# Reading the interface between a minibinder and a metal-dependent hydrolase

The starting design is a 71-residue helical minibinder set against a metal-dependent hydrolase from the Terrabacteria group.

Target sequence (possibly one domain of the protein): MRVRDHVVLSTAGAALASPWAGRRVLASWAGGVLIDADHFLWFCVRERSLNPLAAIRLFNEAEAPSHSATRLLHSPVALLLAFLLGTRRPLATYVALGMAVHVAIDAGHRARLNVARSTALRRDGHVCRSCGAREGAIAAHLWRQPALLPSYDTSNFVSLCSACHATAHARAGSWTPPAISGAAA

Starting binder: MSAREKRLAELMRKKGFSDEDIRKAVFIFSLVAGDDDDPSYADFLYFLKEVRKAVPRPVTDEEAKELFYAA

Predicted complex (target, then binder):
């Protein structure tokens, strides 16, 4: 999920929980939002820049990097260490809980995307919608993301062969699929 | 090893990569793409950069795109 999606969801959750939890809500909110500081650390090292607005723009884009070097604080080890710190500093338990919720939301988002991808592949008959190829790996590409919150609508996905898939990612801002209705086979 | 990692290894064998180079590239692929069927272009560029460091056989941009998105 995008960084802003986690900010929206964590803030909404904190607002709803705030009457019952006080400072614990703030700690969990901090854990759920600031876990993505691993993205900023990677940006600083890779881009040799301390510009936080540039990092935020990069990680809110559709083509944002998501490989393991950008997600060091999302690891099971990082979560375990945060909870272990909570045995000494109780507020750290609530930070770790916020981090755990963030990771769970990411996992749920990925699972729902995978269901939508499978549905889109079946809809397209495992055929590339751009060139008609049937051989090789055919993947469902997410070509459109809603601005506010993620959508799992299969119309946001299009089946592509490897060559067309690479082109779609390289030209993300200017690439659009052919009409979906023309793929009914 | 995942199905995608096996496909990557198979593709690299067909292109004449050594078993050592295949192991290195599959490891890098597992770190970059994992189980993501739709990895970003930024992830691809990171994969290409790391493979070029680890594998002495030259890899073109087009060959790398084929390997990454066909796997």
């Amino acid at each position: 999920m995008r960084v802003r999606d986690h900010v929206v969801l964590s803030t909404a959750g904190a607002a709803l929980a705030s009457p019952w939890a006080g400072r614990r809500v703030l700690a969990s909110w901090a854990g759920g939002v600031l876990i993505d500081a691993d993205h900023f650390l990677w940006f600083c090292v890779r881009e040799r820049s301390l510009n936080p607005l540039a990092a935020i723009r990069l990680f809110n884009e559709a083509e944002a990097p998501s490989h393991s070097a950008t997600r060091l604080l999302h690891s099971p080890v990082a979560l375990l260490l945060a909870f272990l710190l909570g045995t000494r500093r109780p507020l750290a338990t609530y930070v770790a809980l916020g981090m755990a919720v963030h990771v769970a939301i990411d996992a749920g988002h990925r699972a729902r995307l995978n269901v939508a991808r499978s549905t889109a592949l079946r809809r397209d008959g495992h055929v590339c919608r751009s060139c008609g190829a049937r051989e090789g790996a055919i993947a469902a590409h997410l070509w459109r993301q809603p601005a506010l919150l993620p959508s799992y609508d299969t119309s946001n996905f299009v089946s592509l062969c490897s060559a067309c898939h690479a082109t779609a990612h390289a030209r993300a801002g200017s690439w659009t699929p052919p009409a979906i209705s023309g793929a009914a086979a | 090893m995942s199905a995608r990692e096996k496909r990557l290894a198979e593709l690299m064998r067909k292109k004449g990569f050594s078993d050592e180079d295949i192991r290195k590239a599959v490891f890098i692929f597992s770190l970059v793409a994992g189980d993501d069927d739709d990895p970003s272009y930024a992830d691809f560029l990171y994969f290409l950069k790391e493979v070029r460091k680890a594998v002495p056989r030259p890899v073109t941009d087009e060959e790398a795109k084929e390997l990454f998105y066909a796997a």

The loop after the binder's second helix reaches target His141, His165 and His169. Its third helix lies along the target's 63–67 loop, and its fourth meets the target helix bearing Ser162 and Ala166.

All structures and binding effects here are computed, and none has been checked by experiment. Each variant is compared with the working design, the best so far. Swapped residues always belong to the binder.

## The third and fourth helices

Problem: Ala42 rests against target Pro65. What does Ala42Leu do?

Solution: The swap is predicted to be neutral and is not kept. Leucine touches the same proline, so its extra bulk apparently finds no new partner.

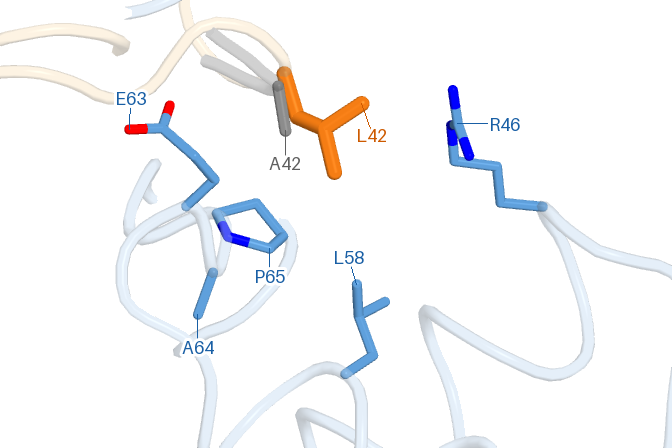
Ala42Leu near target Pro65, with the old side chain gray, the new one orange and target residues blue. Here and below, any dashes link polar atoms that lie close in one sampled model; the text goes by what most predictions agree on, which may be fewer bonds.

Problem: Lys65 leans on target Ala166. How does Lys65Phe fare?

Solution: It is predicted to bind worse. The ring reaches target Ala137, Ala139, Cys161, Ser162 and His165, but the binder shifts and its Asp38 loses hydrogen bonds to target His141 and Leu142. That loss probably outweighs the new packing.

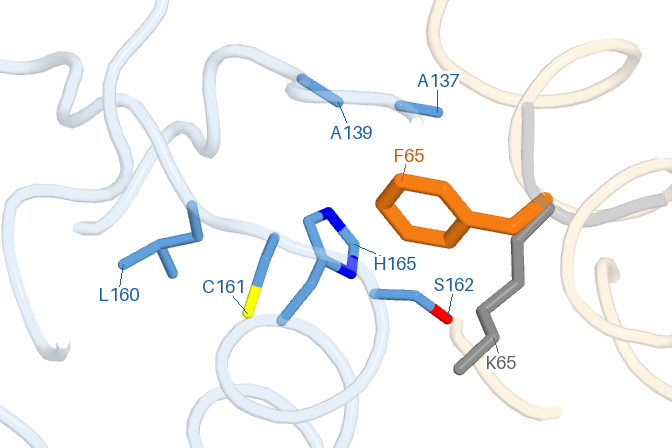
Lys65Phe near target Ser162 and His165, with the old binder laid onto the new pose.

## The central loop and neighboring helices

Problem: Arg4 has no steady contact, Asp37 grazes target Ala139 and His165, and Tyr46 lies against target His67. What follows from Arg4Gln, Asp37Pro and Tyr46Glu together?

Solution: The variant is predicted to bind better and becomes the working design. Pro37 packs against target Leu113 and Asn114, and its backbone hydrogen-bonds to target Arg117. Glu46 still touches target His67 and forms a salt bridge with target Arg46, while Gln4 has no steady partner. Proline may stiffen the loop, but no swap can be credited alone.

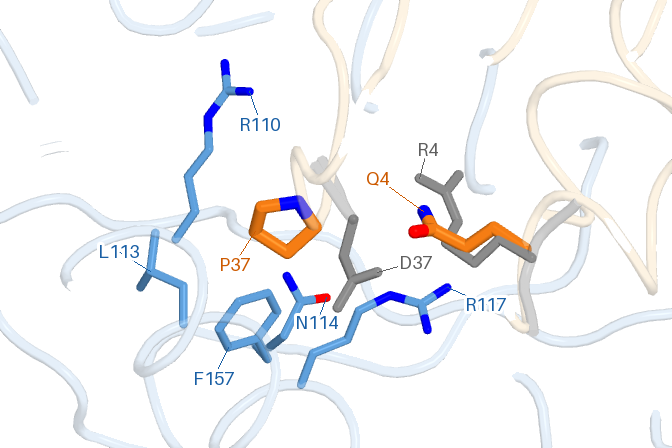
Asp37Pro and Arg4Gln with target Leu113, Asn114 and Arg117, the old binder laid onto the new pose.

Problem: Arg7, in the first helix, only brushes target Ala137. What is the effect of Arg7Gln?

Solution: The predicted effect is positive, and the swap is carried forward. Gln7 settles against that alanine, Gln4 reaches target Arg117, and Pro37 adds target Phe157, although Tyr41 leaves target His169 and Ala170. A shorter, uncharged side chain may fit better near the target's arginine.

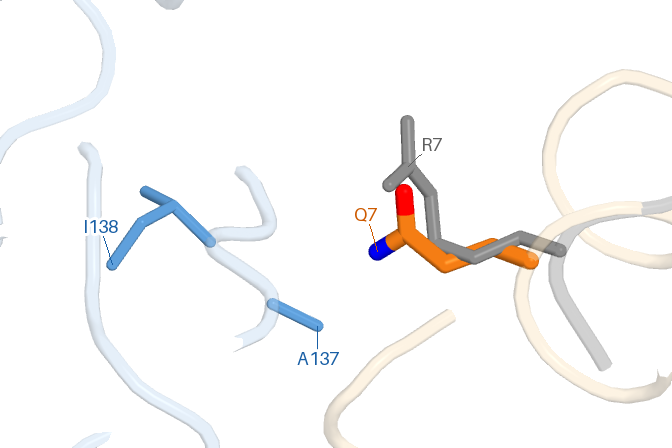
Arg7Gln beside target Ala137 and Ile138.

Problem: Asp36 hydrogen-bonds to target Ser66 and forms a salt bridge with target Arg110, while Glu50 has no steady partner. How do Asp36Asn and Glu50Arg compare?

Solution: The pair is favored by the calculation and joins the working design. Asn36 touches both former partners without the salt bridge, and Arg50 hydrogen-bonds to target Ser68. Arginine's reach may help, though neither swap is tested alone.

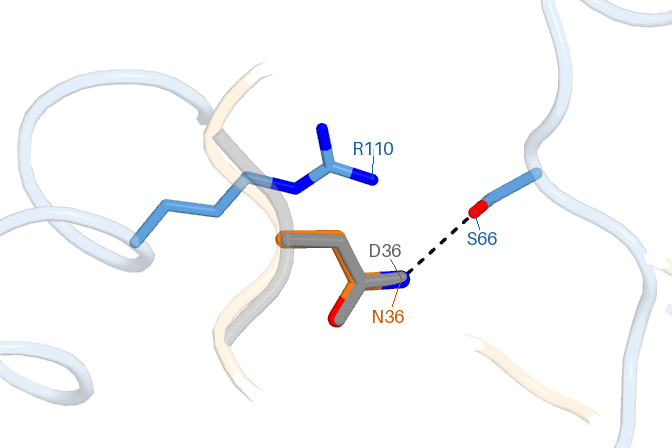
Asp36Asn with target Ser66 and Arg110.

Problem: Asn36 touches target Ser66 and Arg110, Tyr69 lies along target Ser162, His165, Ala166 and His169, and the Ala71 backbone bonds to target Arg117. What about Asn36Gln, Tyr69Asp and Ala71Val?

Solution: The variant is predicted to bind far worse, with no reliable pose. Trading a broad aromatic ring for a small charged group is one possible cause.

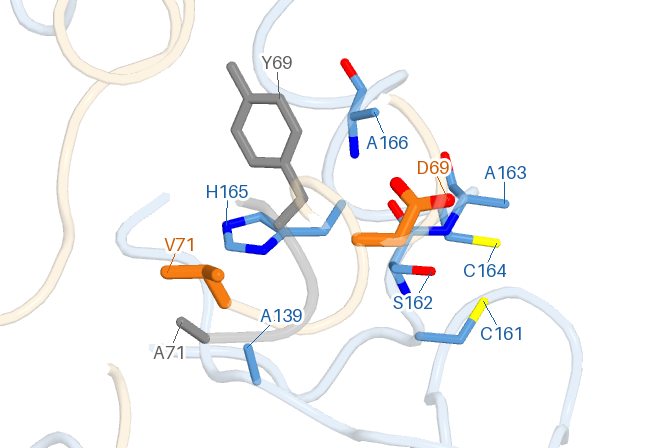
Tyr69Asp and Ala71Val near target Ser162 and His165, laid onto the earlier design's pose.

Problem: Ser40 hydrogen-bonds to the backbone of target Glu63 and Ala64, and Ala42 touches target Pro65. What do Ser40Tyr and Ala42Asn do?

Solution: They are strongly disfavored by the calculation, and the binder's placement becomes uncertain. Tyrosine may be too large for serine's close approach to the backbone, though Asn42 could also contribute.

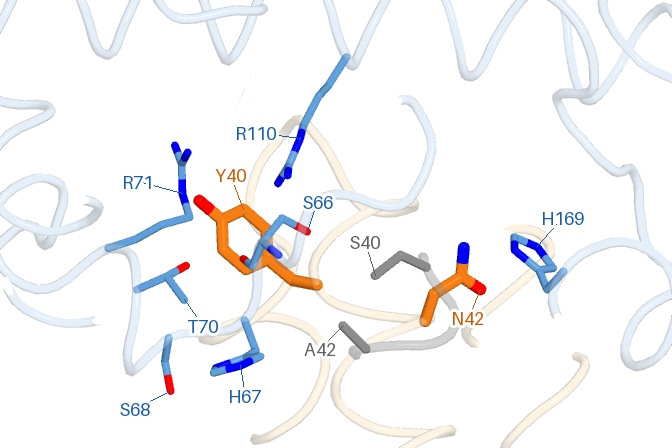
Ser40Tyr and Ala42Asn with target Ser66, His67 and Ser68, laid onto the earlier design's pose.

Problem: Pro37 contacts target Leu113, Asn114, Arg117 and Phe157, and Glu46 touches target His67. What happens with Pro37Asp and Glu46Tyr?

Solution: Restoring these starting residues is predicted to be strongly deleterious. The binder shifts, Asp37 only skims target Asn114 and Arg117, and Gln4 and Gln7 lose their contacts. Tyr46 still meets target His67. The pair evidently matters, perhaps through proline's nonpolar packing.

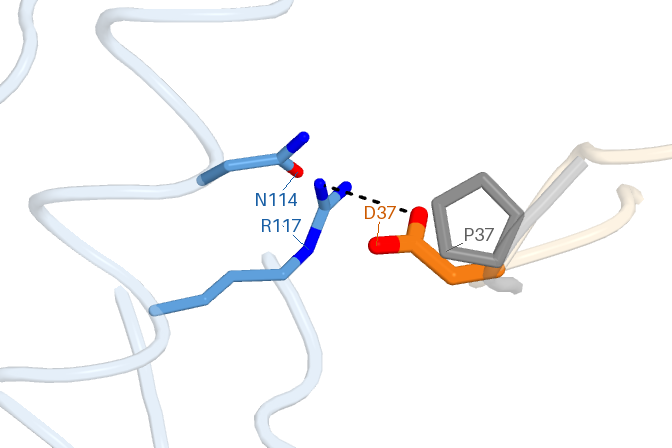
Pro37Asp near target Asn114 and Arg117, with the old binder laid onto the new pose.

## Contacts around the target's histidines

Problem: Asp38 hydrogen-bonds to target His141, His165, His169 and the Leu142 backbone. Asn36 touches target Ser66 and Arg110, and Tyr69 covers the target's 162–169 stretch. How do Asn36Leu, Asp38Gly and Tyr69His fare?

Solution: The variant is far inferior by the score and cannot be placed with confidence. Glycine has no side chain to hold the histidines, a plausible cause among three simultaneous changes.

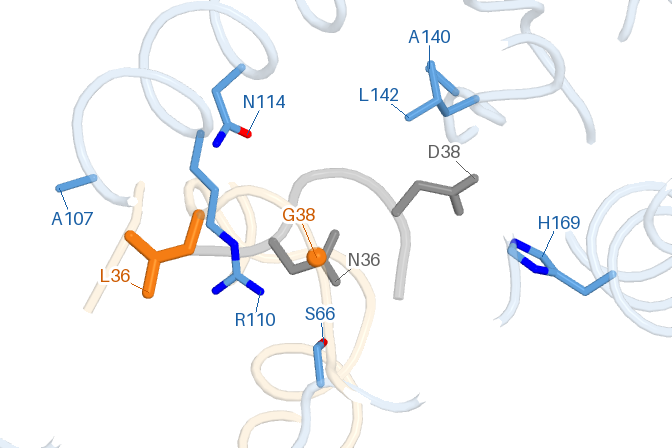
Asp38Gly and Asn36Leu with target Arg110, Leu142 and His169, laid onto the earlier design's pose.

Problem: Arg50 bonds to target Ser68, Glu66 grazes target Ser162, and Tyr69 lies along that serine's helix. What comes of Arg50Thr, Glu66Arg and Tyr69Arg?

Solution: The predicted effect is strongly negative, and no dependable pose emerges. Threonine may fall short of target Ser68, and the new arginines may suit the histidine-bearing helix poorly.

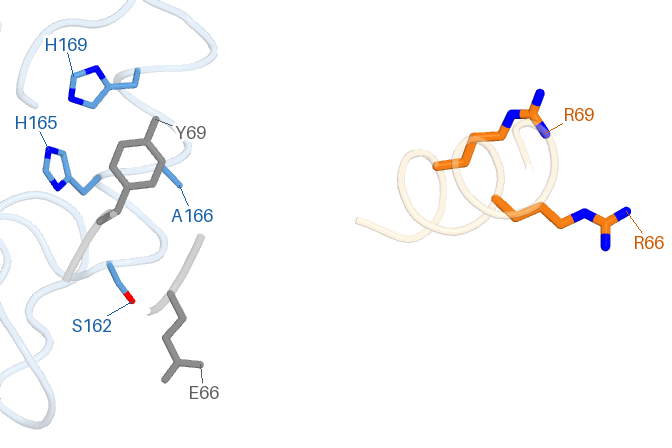
Tyr69Arg and Glu66Arg near target Ser162, His165 and His169, laid onto the earlier design's pose.

Problem: Ser40 and the Tyr41 backbone bond to target Glu63, while Tyr69 lies against target His165 and His169. What do Ser40Phe, Tyr41His and Tyr69Leu do?

Solution: This combination is predicted to bind much worse, with its position unresolved. Phenylalanine cannot make serine's side-chain hydrogen bonds, and leucine lacks tyrosine's flat face. Either could matter, as could His41.

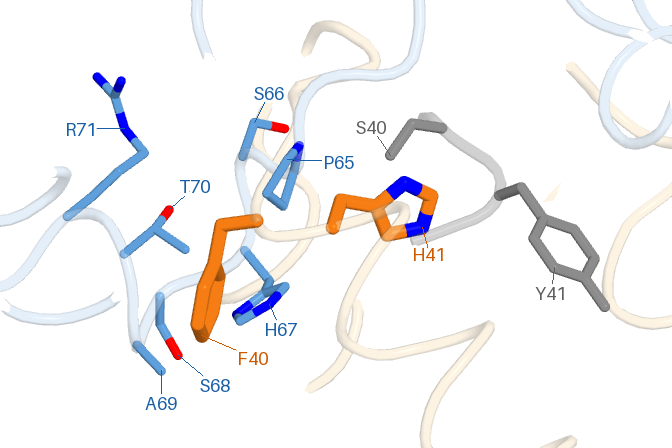
Ser40Phe and Tyr41His with target Pro65, Ser66 and His67, laid onto the earlier design's pose.

Problem: Asp43 touches target Pro65 and hydrogen-bonds to target Ser66 and the backbone at Ser66 and His67. Glu66 skims target Ser162. How do Asp43Glu and Glu66Ala compare?

Solution: The calculation strongly disfavors them and gives no trustworthy pose. Glutamate keeps the charge but may overshoot the backbone donors, although Ala66 cannot be ruled out.

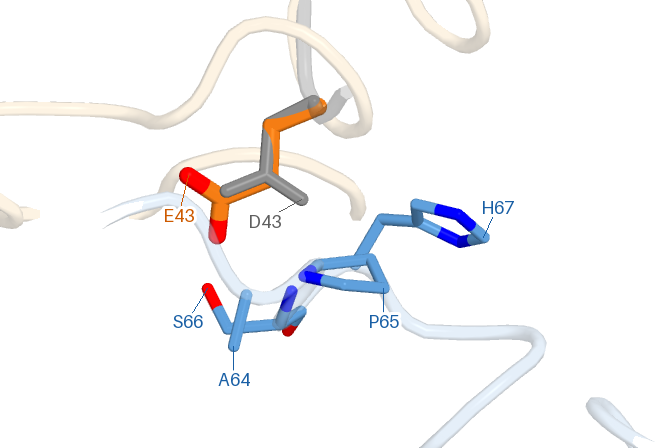
Asp43Glu beside target Pro65, Ser66 and His67, laid onto the earlier design's pose.

Problem: Asp38 bonds to target His141, His165 and His169, Glu46 touches target His67, and Glu66 brushes target Ser162. What follows from Asp38Asn, Glu46Val and Glu66Asp?

Solution: The variant is predicted to bind far worse. Asn38 keeps its bonds to target His141, His169 and Leu142 but loses His165, while Val46 and Asp66 keep their predecessors' partners. Pro37 leaves target Arg117 and Phe157. An amide may replace the carboxylate poorly, though that swap is not isolated.

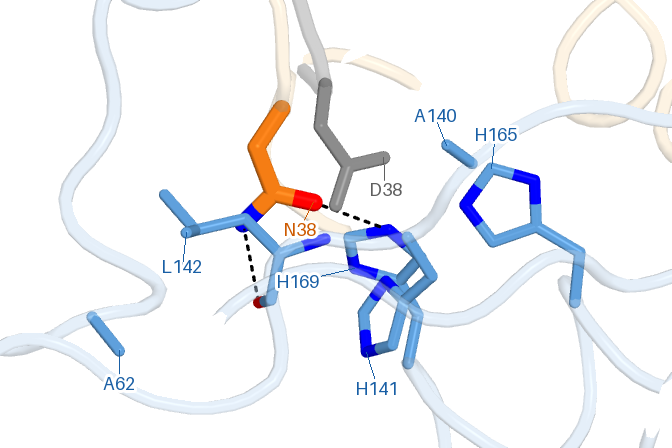
Asp38Asn among target His141, Leu142, His165 and His169.

## Small side chains and acidic contacts

Problem: Ala70 lightly touches target Ala137, Ile138, Ala139 and Ser162. What does Ala70Val do?

Solution: It is predicted to be strongly deleterious. Val70 packs against target Ala137, but Gln7 loses that contact, Gln4 leaves target Arg117, and Pro37 leaves target Phe157. The branched side chain may crowd this corner.

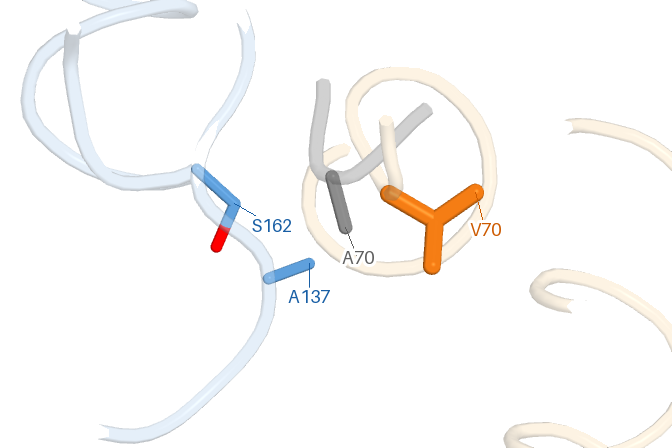
Ala70Val near target Ala137 and Ser162.

Problem: Ala42 meets target Pro65, and Glu66 grazes target Ser162. How do Ala42Ser and Glu66Arg fare?

Solution: The pair is much inferior by the score, with an uncertain pose. A polar group beside the proline or the charge reversal could be responsible, but these sparse contacts do not explain so large an effect.

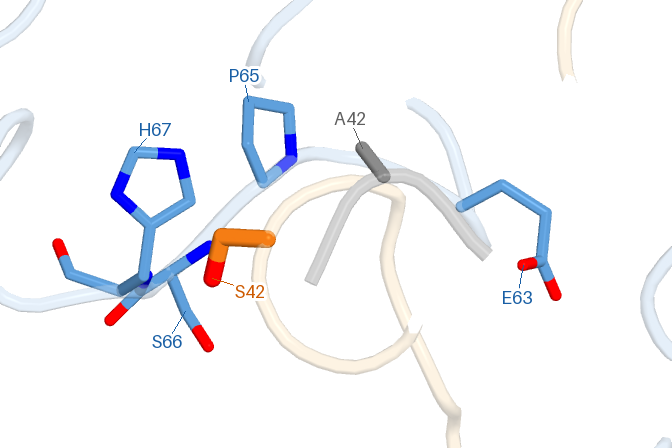
Ala42Ser near target Glu63 and Pro65, laid onto the earlier design's pose.

Problem: Asp38 bonds to target His141, His165, His169 and the Leu142 backbone. What is the effect of Asp38Glu?

Solution: The predicted effect is strongly negative. Glu38 holds the histidines but loses the backbone bond, and Gln4, Gln7 and Asp35 lose contacts too. Together with the glycine and asparagine variants, this suggests that length matters and charge may as well.

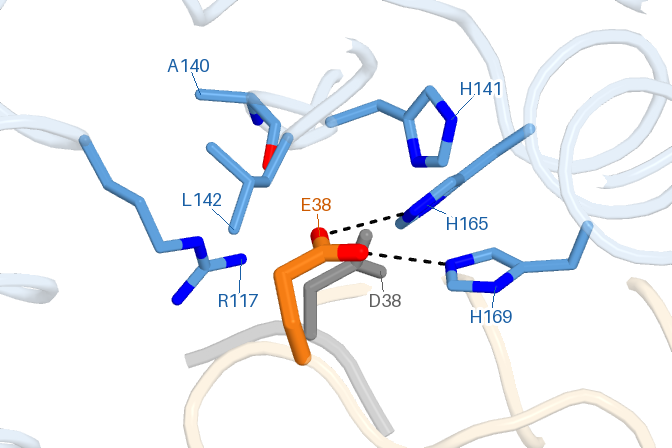
Asp38Glu among target His141, Leu142, His165 and His169.

Problem: Asp35 forms a salt bridge with target Arg110, and its backbone bonds to target Asn114. What happens with Asp35Tyr?

Solution: It is predicted to bind far worse, and the model finds no convincing pose. Losing the charge pair and adding bulk to the loop are both likely costs.

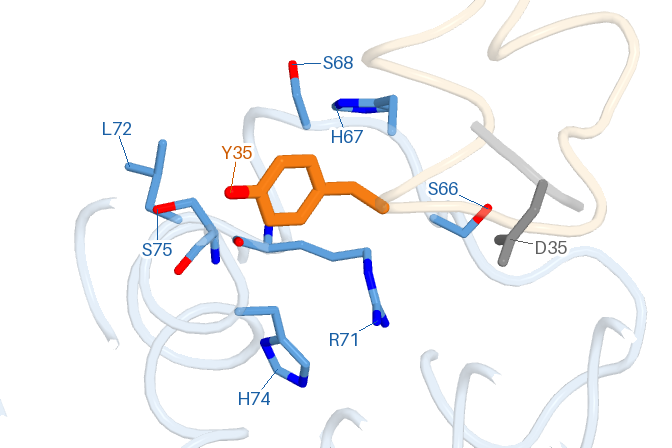
Asp35Tyr with target Ser66, His67 and Arg71, laid onto the earlier design's pose.

Problem: Glu46 lies against target His67. What does Glu46Asp do?

Solution: The swap is strongly disfavored by the calculation, leaving the pose in doubt. Aspartate is shorter and less suited to helices, but tyrosine and valine both reach this histidine, so contacts alone do not explain the result.

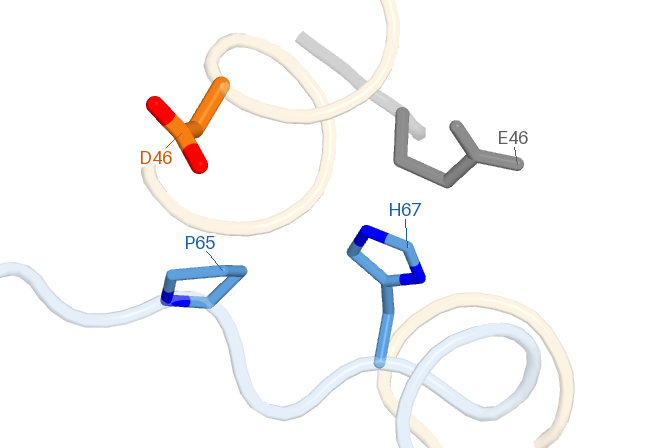
Glu46Asp near target Pro65 and His67, laid onto the earlier design's pose.

## What the target wants

The best design carries Arg4Gln, Arg7Gln, Asp36Asn, Asp37Pro, Tyr46Glu and Glu50Arg. It is predicted to bind far better than the start, with a confidently modeled interface.

Final binder: MSAQEKQLAELMRKKGFSDEDIRKAVFIFSLVAGDNPDPSYADFLEFLKRVRKAVPRPVTDEEAKELFYAA

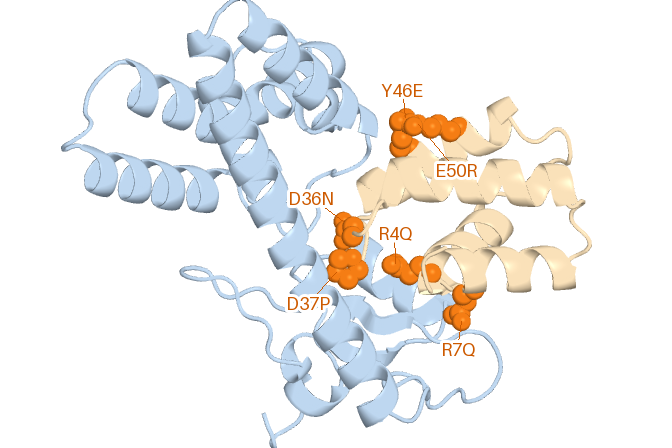
The final complex, with the target pale blue, the binder pale orange and side chains that differ from the start as orange spheres.

The predictions favor a closely fitted central loop, with Asp35 paired to target Arg110 and Asp38 among target His141, His165 and His169. Around it, they favor Gln7 and a small Ala70 beside target Ala137, and Glu46 against target His67.

Other preferences are less certain because they come from combined swaps: polar Asn36, compact Pro37 against target Leu113 and Phe157, short hydrogen-bonding Ser40 and Asp43 along the target's 63–67 loop, long Arg50 reaching target Ser68, and aromatic Tyr69 against the target's 162–169 stretch. Position 42 accepts alanine or leucine.

The calculations argue against aromatic bulk at binder positions 35 and 65, and probably 40, and against valine at 70. They also disfavor lengthening Asp38 or shortening Glu46, even with the charge preserved.